# Tuning a nanobody against acyl carrier protein

Target, acyl carrier protein: MRLLLRRPQLARPLTFSVPVNARFPHQSFTVRAFSSGGFLPKQEVQERVLSVVKNFEGVDVSKVSETAHFMNDLGLDSLDTVEIVMAFEDEFAIEIPDAEAEKIQTVEQAISYVASHPQAK

Starting nanobody: ELQLVESGGGLVQAGGSLTVSCAASGFSIEDAVLGWSRQAPGKERELVAAINSEGKTHYADTVKGRFTISRDNAKNTLYLQMNSLKPEDTAMYYCAARSSFYDPGSLKRYRYWGQGTQVTVSG

A model of the two together, with the target as the first chain:
Amino acid sequence: MRLLLRRPQLARPLTFSVPVNARFPHQSFTVRAFSSGGFLPKQEVQERVLSVVKNFEGVDVSKVSETAHFMNDLGLDSLDTVEIVMAFEDEFAIEIPDAEAEKIQTVEQAISYVASHPQAK
Amino acid sequence: ELQLVESGGGLVQAGGSLTVSCAASGFSIEDAVLGWSRQAPGKERELVAAINSEGKTHYADTVKGRFTISRDNAKNTLYLQMNSLKPEDTAMYYCAARSSFYDPGSLKRYRYWGQGTQVTVSG
Repeated sequence: MRLLLRRPQLARPLTFSVPVNARFPHQSFTVRAFSSGGFLPKQEVQERVLSVVKNFEGVDVSKVSETAHFMNDLGLDSLDTVEIVMAFEDEFAIEIPDAEAEKIQTVEQAISYVASHPQAK
Repeated sequence: ELQLVESGGGLVQAGGSLTVSCAASGFSIEDAVLGWSRQAPGKERELVAAINSEGKTHYADTVKGRFTISRDNAKNTLYLQMNSLKPEDTAMYYCAARSSFYDPGSLKRYRYWGQGTQVTVSG
């Protein structure tokens, strides 16, 4: 019998293989859904962030590293930096608030932000 | 020839509003990331707003909530609506585009800056 009765927990049954009726929706539901599957592996984030940066027009791939500074090391201006952050948003399907976007000045900072984002995909 | 031409600058009283525009010619802005920068006398140029091809925006803290960047792809034009203007907003305003169009002798997309339009806020 499927456990999709009232709440399609998306086929992730499983340690809590109880009927939905036995676990009311108001009980810690949000915590289970997000805390168990929210974060991407840091190595995956690193590889995808580096790929976005290396594919950015005007970037010398040989200067790209985990510690590279967008403006100081890669020669990007402030519009380029905003464009790269927007490219991270598209790559990981997230929104980065303007205040947080302005703090992202290095590849390492982008990796840290995305890796700690529970909704990054 | 690829050009960006700003217009709509002028003198306005503090608390007033002004819209500046930037007409692109020789290329389409449809796929471009577009921005407005400004430079006040004796200061470095700063980015004030950006908008991508999907309409996602970014604003500098100093203008957020007062300025609105927008694009009209059918008119090939970028806009900056400036409300609640302050004397500190006095600057030359430049538009910029990073276009998917490239020079035949290069594989790189071009970044283009206009000549600017002066905005002066008095009072």

The site is a largely helical surface where the target's hydrophobic L79, V82 and M86 lie among the acidic D77, D80, E83, E89, D90, D98 and E102. A target loop adds F56 and E57.

The starting nanobody covers the hydrophobic patch with V33, L47, A50, N52 and H58, and meets the acids with K56, K64, R98, R109 and R111. Numbering is sequential along each chain and follows no antibody scheme.

All structures and binding effects here come from computational prediction, not from the bench. Each mutant is built on and compared with the best design so far, called the reference.

## V33H+R111K

Does V33H+R111K represent an improvement in binding?

Prediction: No, a large regression.

In the reference, V33 in CDR1 rests against the target's L79 and E83, while R111 in CDR3 touches L79 and forms salt bridges with D77 and D80. Histidine brings polarity to a hydrophobic contact, and lysine keeps the charge with less reach. The mutant cannot be placed reliably, and either substitution could be responsible.

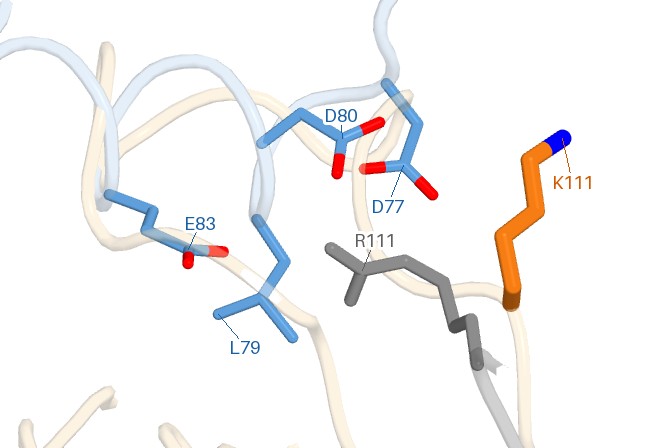
R111K overlaid on the reference pose near target D77, L79 and D80, with the old side chain gray, the new one orange and target residues blue. Dashes in these pictures mark polar contacts in a single prediction; the discussion ignores those that don't recur across predictions.

## R111Q

In which direction does R111Q push binding?

Prediction: Downward.

Neutral glutamine cannot reproduce the arginine's salt bridges to target D77 and D80. The starting design may depend on that attraction, though the mutant's placement is too uncertain to confirm it.

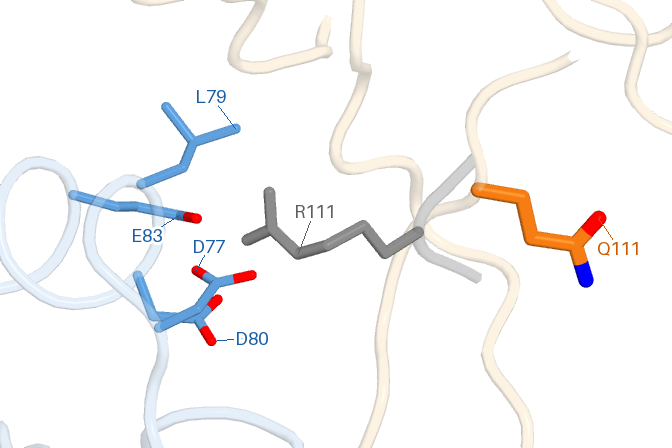
R111Q overlaid on the reference pose, beside target D77, L79, D80 and E83.

## Y102S

Does Y102S damage the interface?

Prediction: Yes, binding likely suffers.

Y102 in CDR3 has no stable contact with the target, and the serine mutant yields no dependable pose, so contacts do not explain the loss. The ring might help shape the loop.

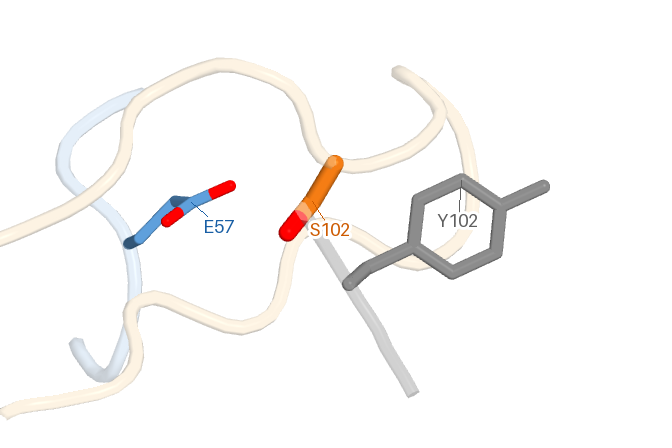
Y102S superimposed on the reference pose, with target E57.

## V33F+L107P

Is V33F+L107P an improvement over the reference?

Prediction: Yes, a large improvement.

Where the binder's valine reaches target L79 and E83, phenylalanine also covers V82 and M86. In CDR3, L107 only grazes target E57, and proline makes no lasting contact. Elsewhere, binder H58 gains a hydrogen bond to target E102, while binder L47 loses touch with S78.

Fuller burial of the hydrophobic patch is a plausible cause, but proline could also help by stiffening the loop. Both substitutions carry forward into the new reference.

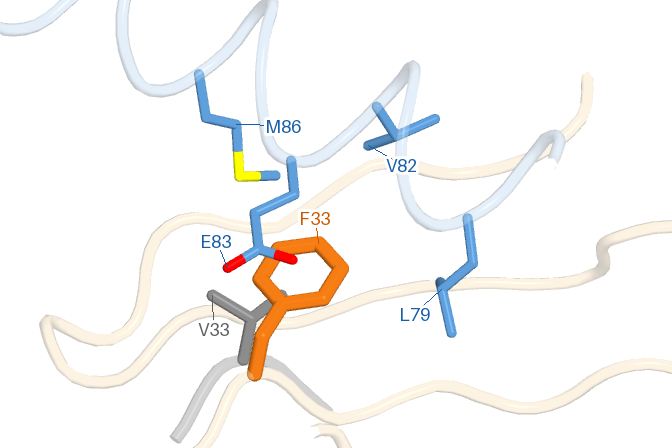
V33F among target L79, V82, E83 and M86.

## G35M+R98Y

Is G35M+R98Y something I'd regret ordering?

Prediction: Probably; binding gets much worse.

R98 in CDR3 lies against the target's F56 and pairs with D80 and E83, using a charge that tyrosine lacks. G35 in CDR1 just brushes target L79, and a methionine may not fit there. No trustworthy pose emerges, and the two effects cannot be separated.

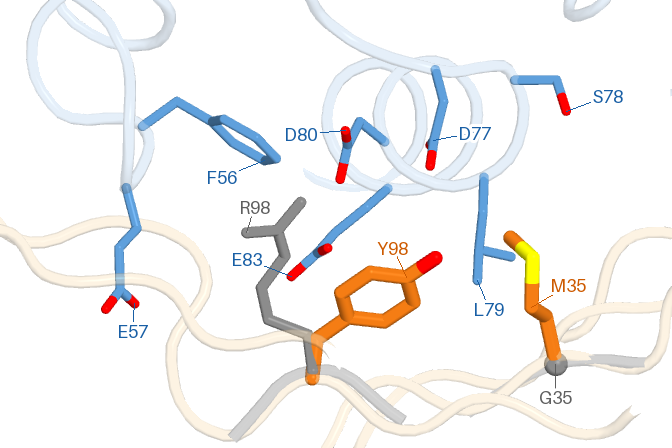
G35M+R98Y overlaid on the reference pose, near target F56, L79, D80 and E83.

## S100A

Does S100A compromise recognition of the target?

Prediction: No, recognition is essentially unaffected.

Neither serine nor alanine at this CDR3 position engages the target consistently, so the hydroxyl appears dispensable. The reference stays.

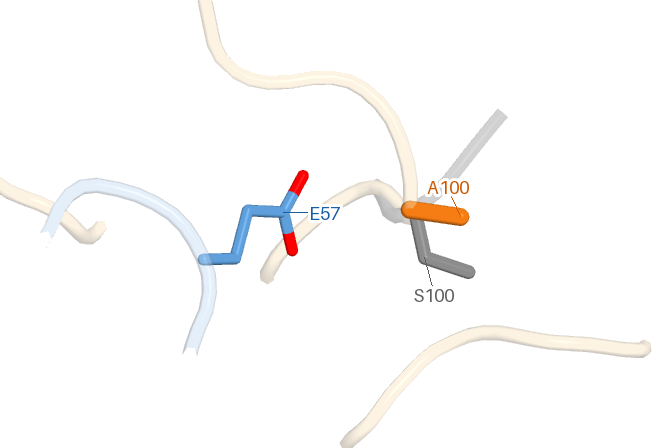
S100A, shown with target E57.

## S99K

Does S99K improve binding?

Prediction: No; binding is neither clearly better nor worse.

A positive charge might seem to suit an acidic target, but this CDR3 lysine, like the serine, finds no steady partner. The pose shifts, and the substitution is not kept.

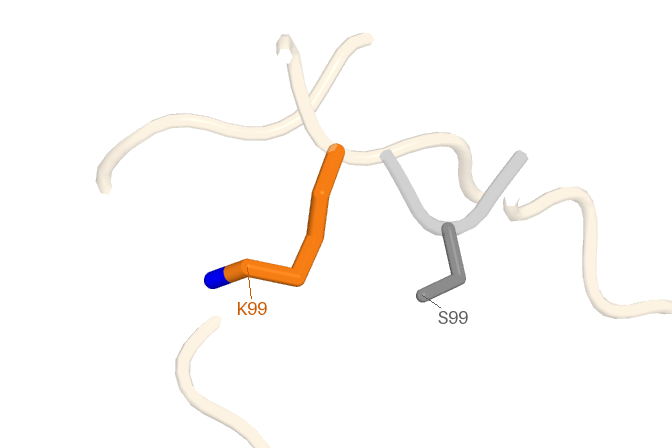
S99K, with no target residue near enough to draw.

## S99Y

Which way does S99Y push binding?

Prediction: Nowhere; it stays about put.

Tyrosine makes no regular contact with the target either. With small, charged and aromatic side chains faring alike, binder position 99 seems to lie outside the interface. Serine stays.

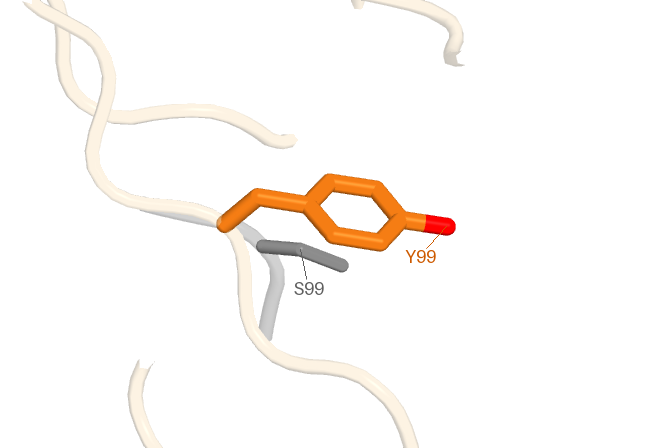
S99Y, with no target residue in drawing range.

## N52D+K56S

Does N52D+K56S harm the interface?

Prediction: Yes, binding likely suffers badly.

In the reference, both CDR2 residues lean on the target's M86, which their replacements only skim. Binder R111 also loses its salt bridge to target D77, while binder R109 gains a backbone hydrogen bond to E57.

Uncovering M86 may be costly, as may making CDR2 more negative near target E89 and D90. Neither substitution can be blamed individually.

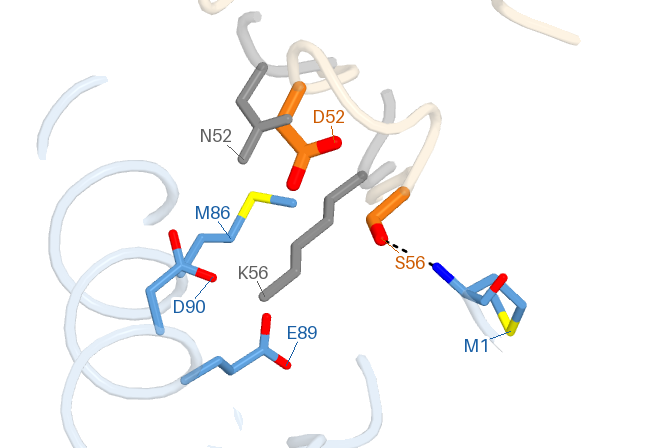
N52D+K56S near target M86, E89 and D90.

## F33T+H58Y

Does F33T+H58Y improve on the reference?

Prediction: No, it's a big step backward.

Threonine is probably too small to span the patch beneath the binder's F33. H58 in CDR2 sits against target V82 and hydrogen-bonds to D98 and E102, an arrangement the longer tyrosine may not match. The mutant has no reliable pose, and either change could account for that.

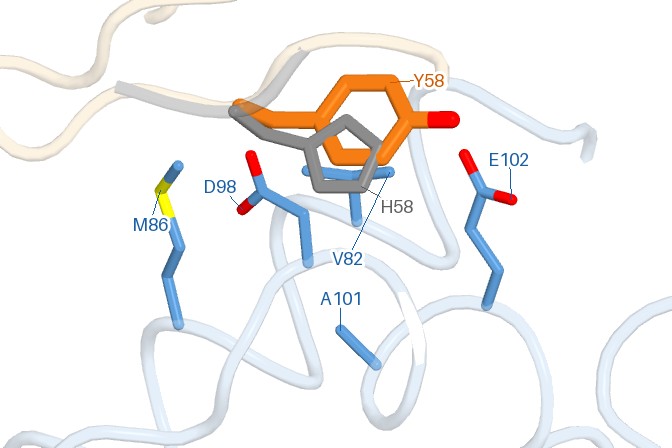
H58Y overlaid on the reference pose, near target V82, D98 and E102.

## N52M+T57R

Would I regret ordering N52M+T57R?

Prediction: Probably; binding falls sharply.

In CDR2, N52 rests on the target's M86, while T57 lightly touches M86 and D98. Methionine beside methionine and arginine beside aspartate sound compatible, yet the mutant cannot be positioned with confidence. One or both longer side chains may crowd the site.

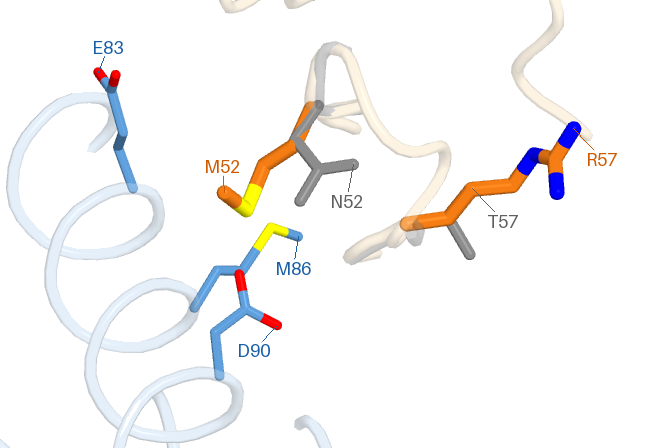
N52M+T57R superimposed on the reference pose, with target E83, M86 and D90.

## Y59R

Does Y59R compromise recognition?

Prediction: No, recognition is about the same.

This CDR2 residue hydrogen-bonds to target D98 through the backbone, and arginine preserves that bond, which may explain the tolerance. Binder D61 gains a backbone hydrogen bond to target E102, while binder K56 leaves M86 and binder K64 loses its salt bridge to D98. The reference is unchanged.

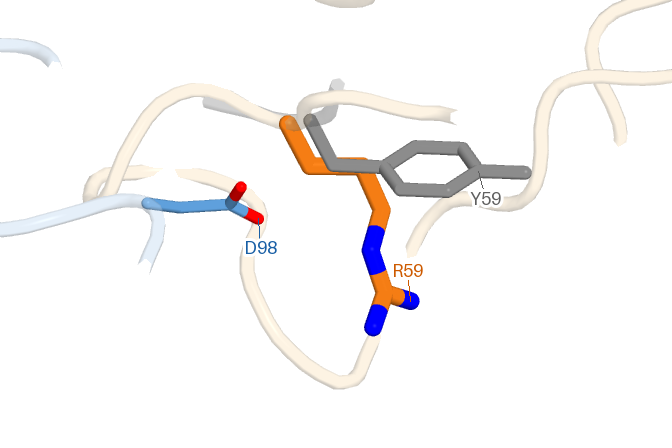
Y59R beside target D98.

## R111Q on the V33F+L107P background

Does R111Q represent an improvement in this setting?

Prediction: Yes, an improvement.

The binder gives up this position's salt bridges to target D77 and D80 and its contact with L79. Glutamine hydrogen-bonds to D77 instead, and the framework's L47 regains contact with target S78.

The same substitution is predicted to hurt the starting design, so context matters. Perhaps V33F+L107P anchors the binder well enough that a smaller neutral residue now allows a better fit. R111Q joins the reference.

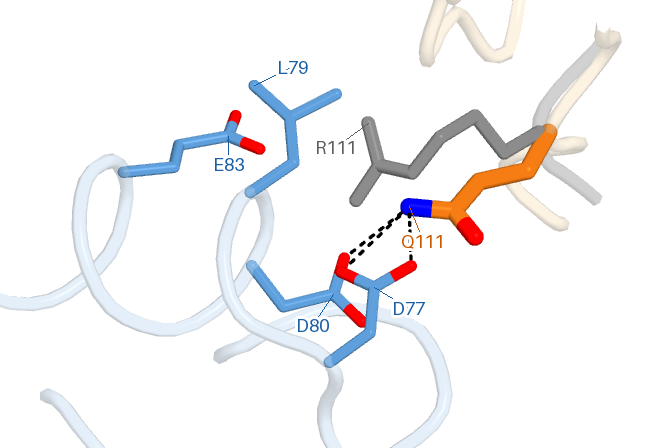
R111Q near target D77, L79, D80 and E83.

## F33Y

In which direction does F33Y move binding?

Prediction: Steeply downward.

Tyrosine adds only a hydroxyl to the ring covering target L79, V82, E83 and M86, yet no convincing pose remains. The patch may lack room for that group, or a partner to satisfy it once buried.

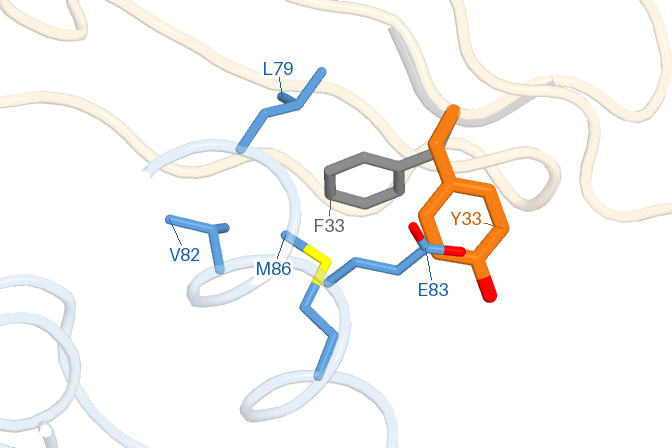
F33Y overlaid on the reference pose, among target L79, V82, E83 and M86.

## R109H

Does R109H damage the interface?

Prediction: No, binding likely holds.

R109 in CDR3 lies against target E57 and forms a salt bridge with E83, whereas histidine has no persistent contact. Those interactions apparently add little, as is common for exposed charge pairs. The reference keeps arginine.

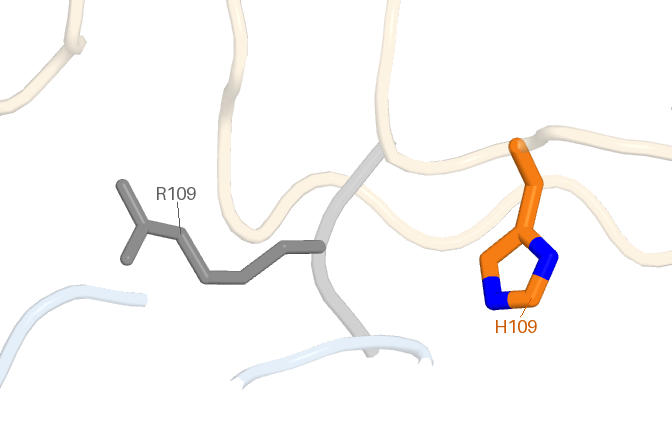
R109H with the earlier binder overlaid on the new pose and no target residue close enough to draw.

## F33L

Is F33L an improvement over the reference?

Prediction: No, it's a long step backward.

Leucine retains target L79 and E83 but loses V82 and M86. Binder R98 leaves target F56 and gains a salt bridge to D77, binder R109 gains one to E57, and binder E54 no longer sits near the like-charged D90.

These seemingly helpful charge changes do not compensate. Hydrophobicity alone appears insufficient at position 33 without the ring's reach.

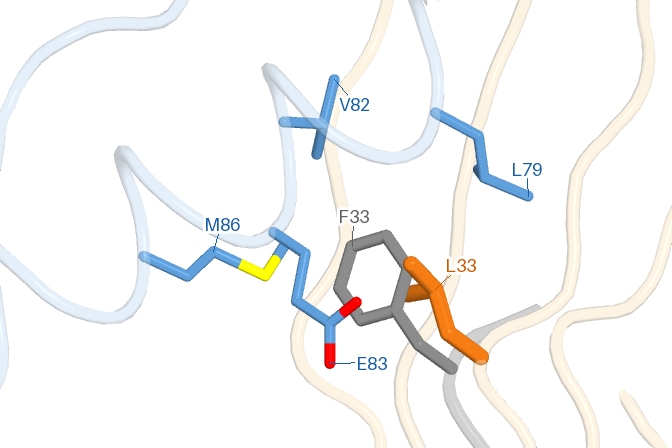
F33L with target L79, V82, E83 and M86.

## K56H

Is K56H an order I'd regret?

Prediction: Probably; binding gets far worse.

In this reference, K56 lies along target M86 and forms a salt bridge with E89. Shorter and mostly neutral, histidine merely grazes M86 and D90. A new salt bridge from binder R109 to target E57 does not rescue it, suggesting that lysine's length, charge or both matter.

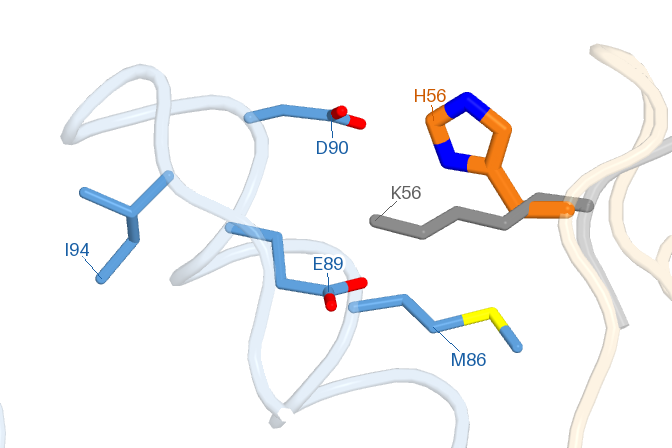
K56H near target M86, E89, D90 and I94.

## The resulting design

The best design carries V33F+L107P+R111Q. It is predicted to bind far better than the starting nanobody, with a confidently modelled interface.

Final sequence: ELQLVESGGGLVQAGGSLTVSCAASGFSIEDAFLGWSRQAPGKERELVAAINSEGKTHYADTVKGRFTISRDNAKNTLYLQMNSLKPEDTAMYYCAARSSFYDPGSPKRYQYWGQGTQVTVSG

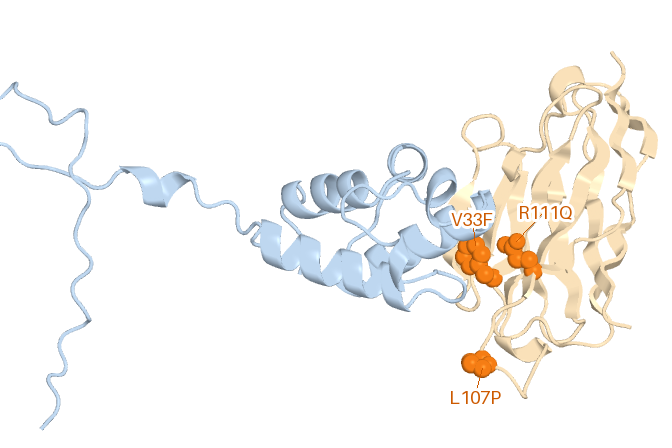
The final complex, with the target pale blue, the binder pale orange and the substituted side chains as orange spheres.

## What this target wants from a binder

The predictions favor a nonpolar ring over the target's L79, V82 and M86. Phenylalanine at binder position 33 supplies it, while both leucine and tyrosine fare much worse. P107 accompanies it, although its own contribution is untested.

Around that core, they favor a long, positive side chain at binder position 56, reaching target M86 and E89. With F33 and P107 present, glutamine is preferred to arginine at 111, facing target D77. The binder's N52 against M86, H58 against D98 and E102, and R98 against F56, D80 and E83 look worth preserving, though the evidence comes only from paired substitutions.

The predictions argue against shrinking the central ring or adding polarity to it, and more tentatively against crowding or acidifying CDR2 near target M86. The substitutions tried at binder positions 59, 99, 100 and 109 change little. Even on this acidic surface, modelled binding seems to depend more on fit than on added positive charge.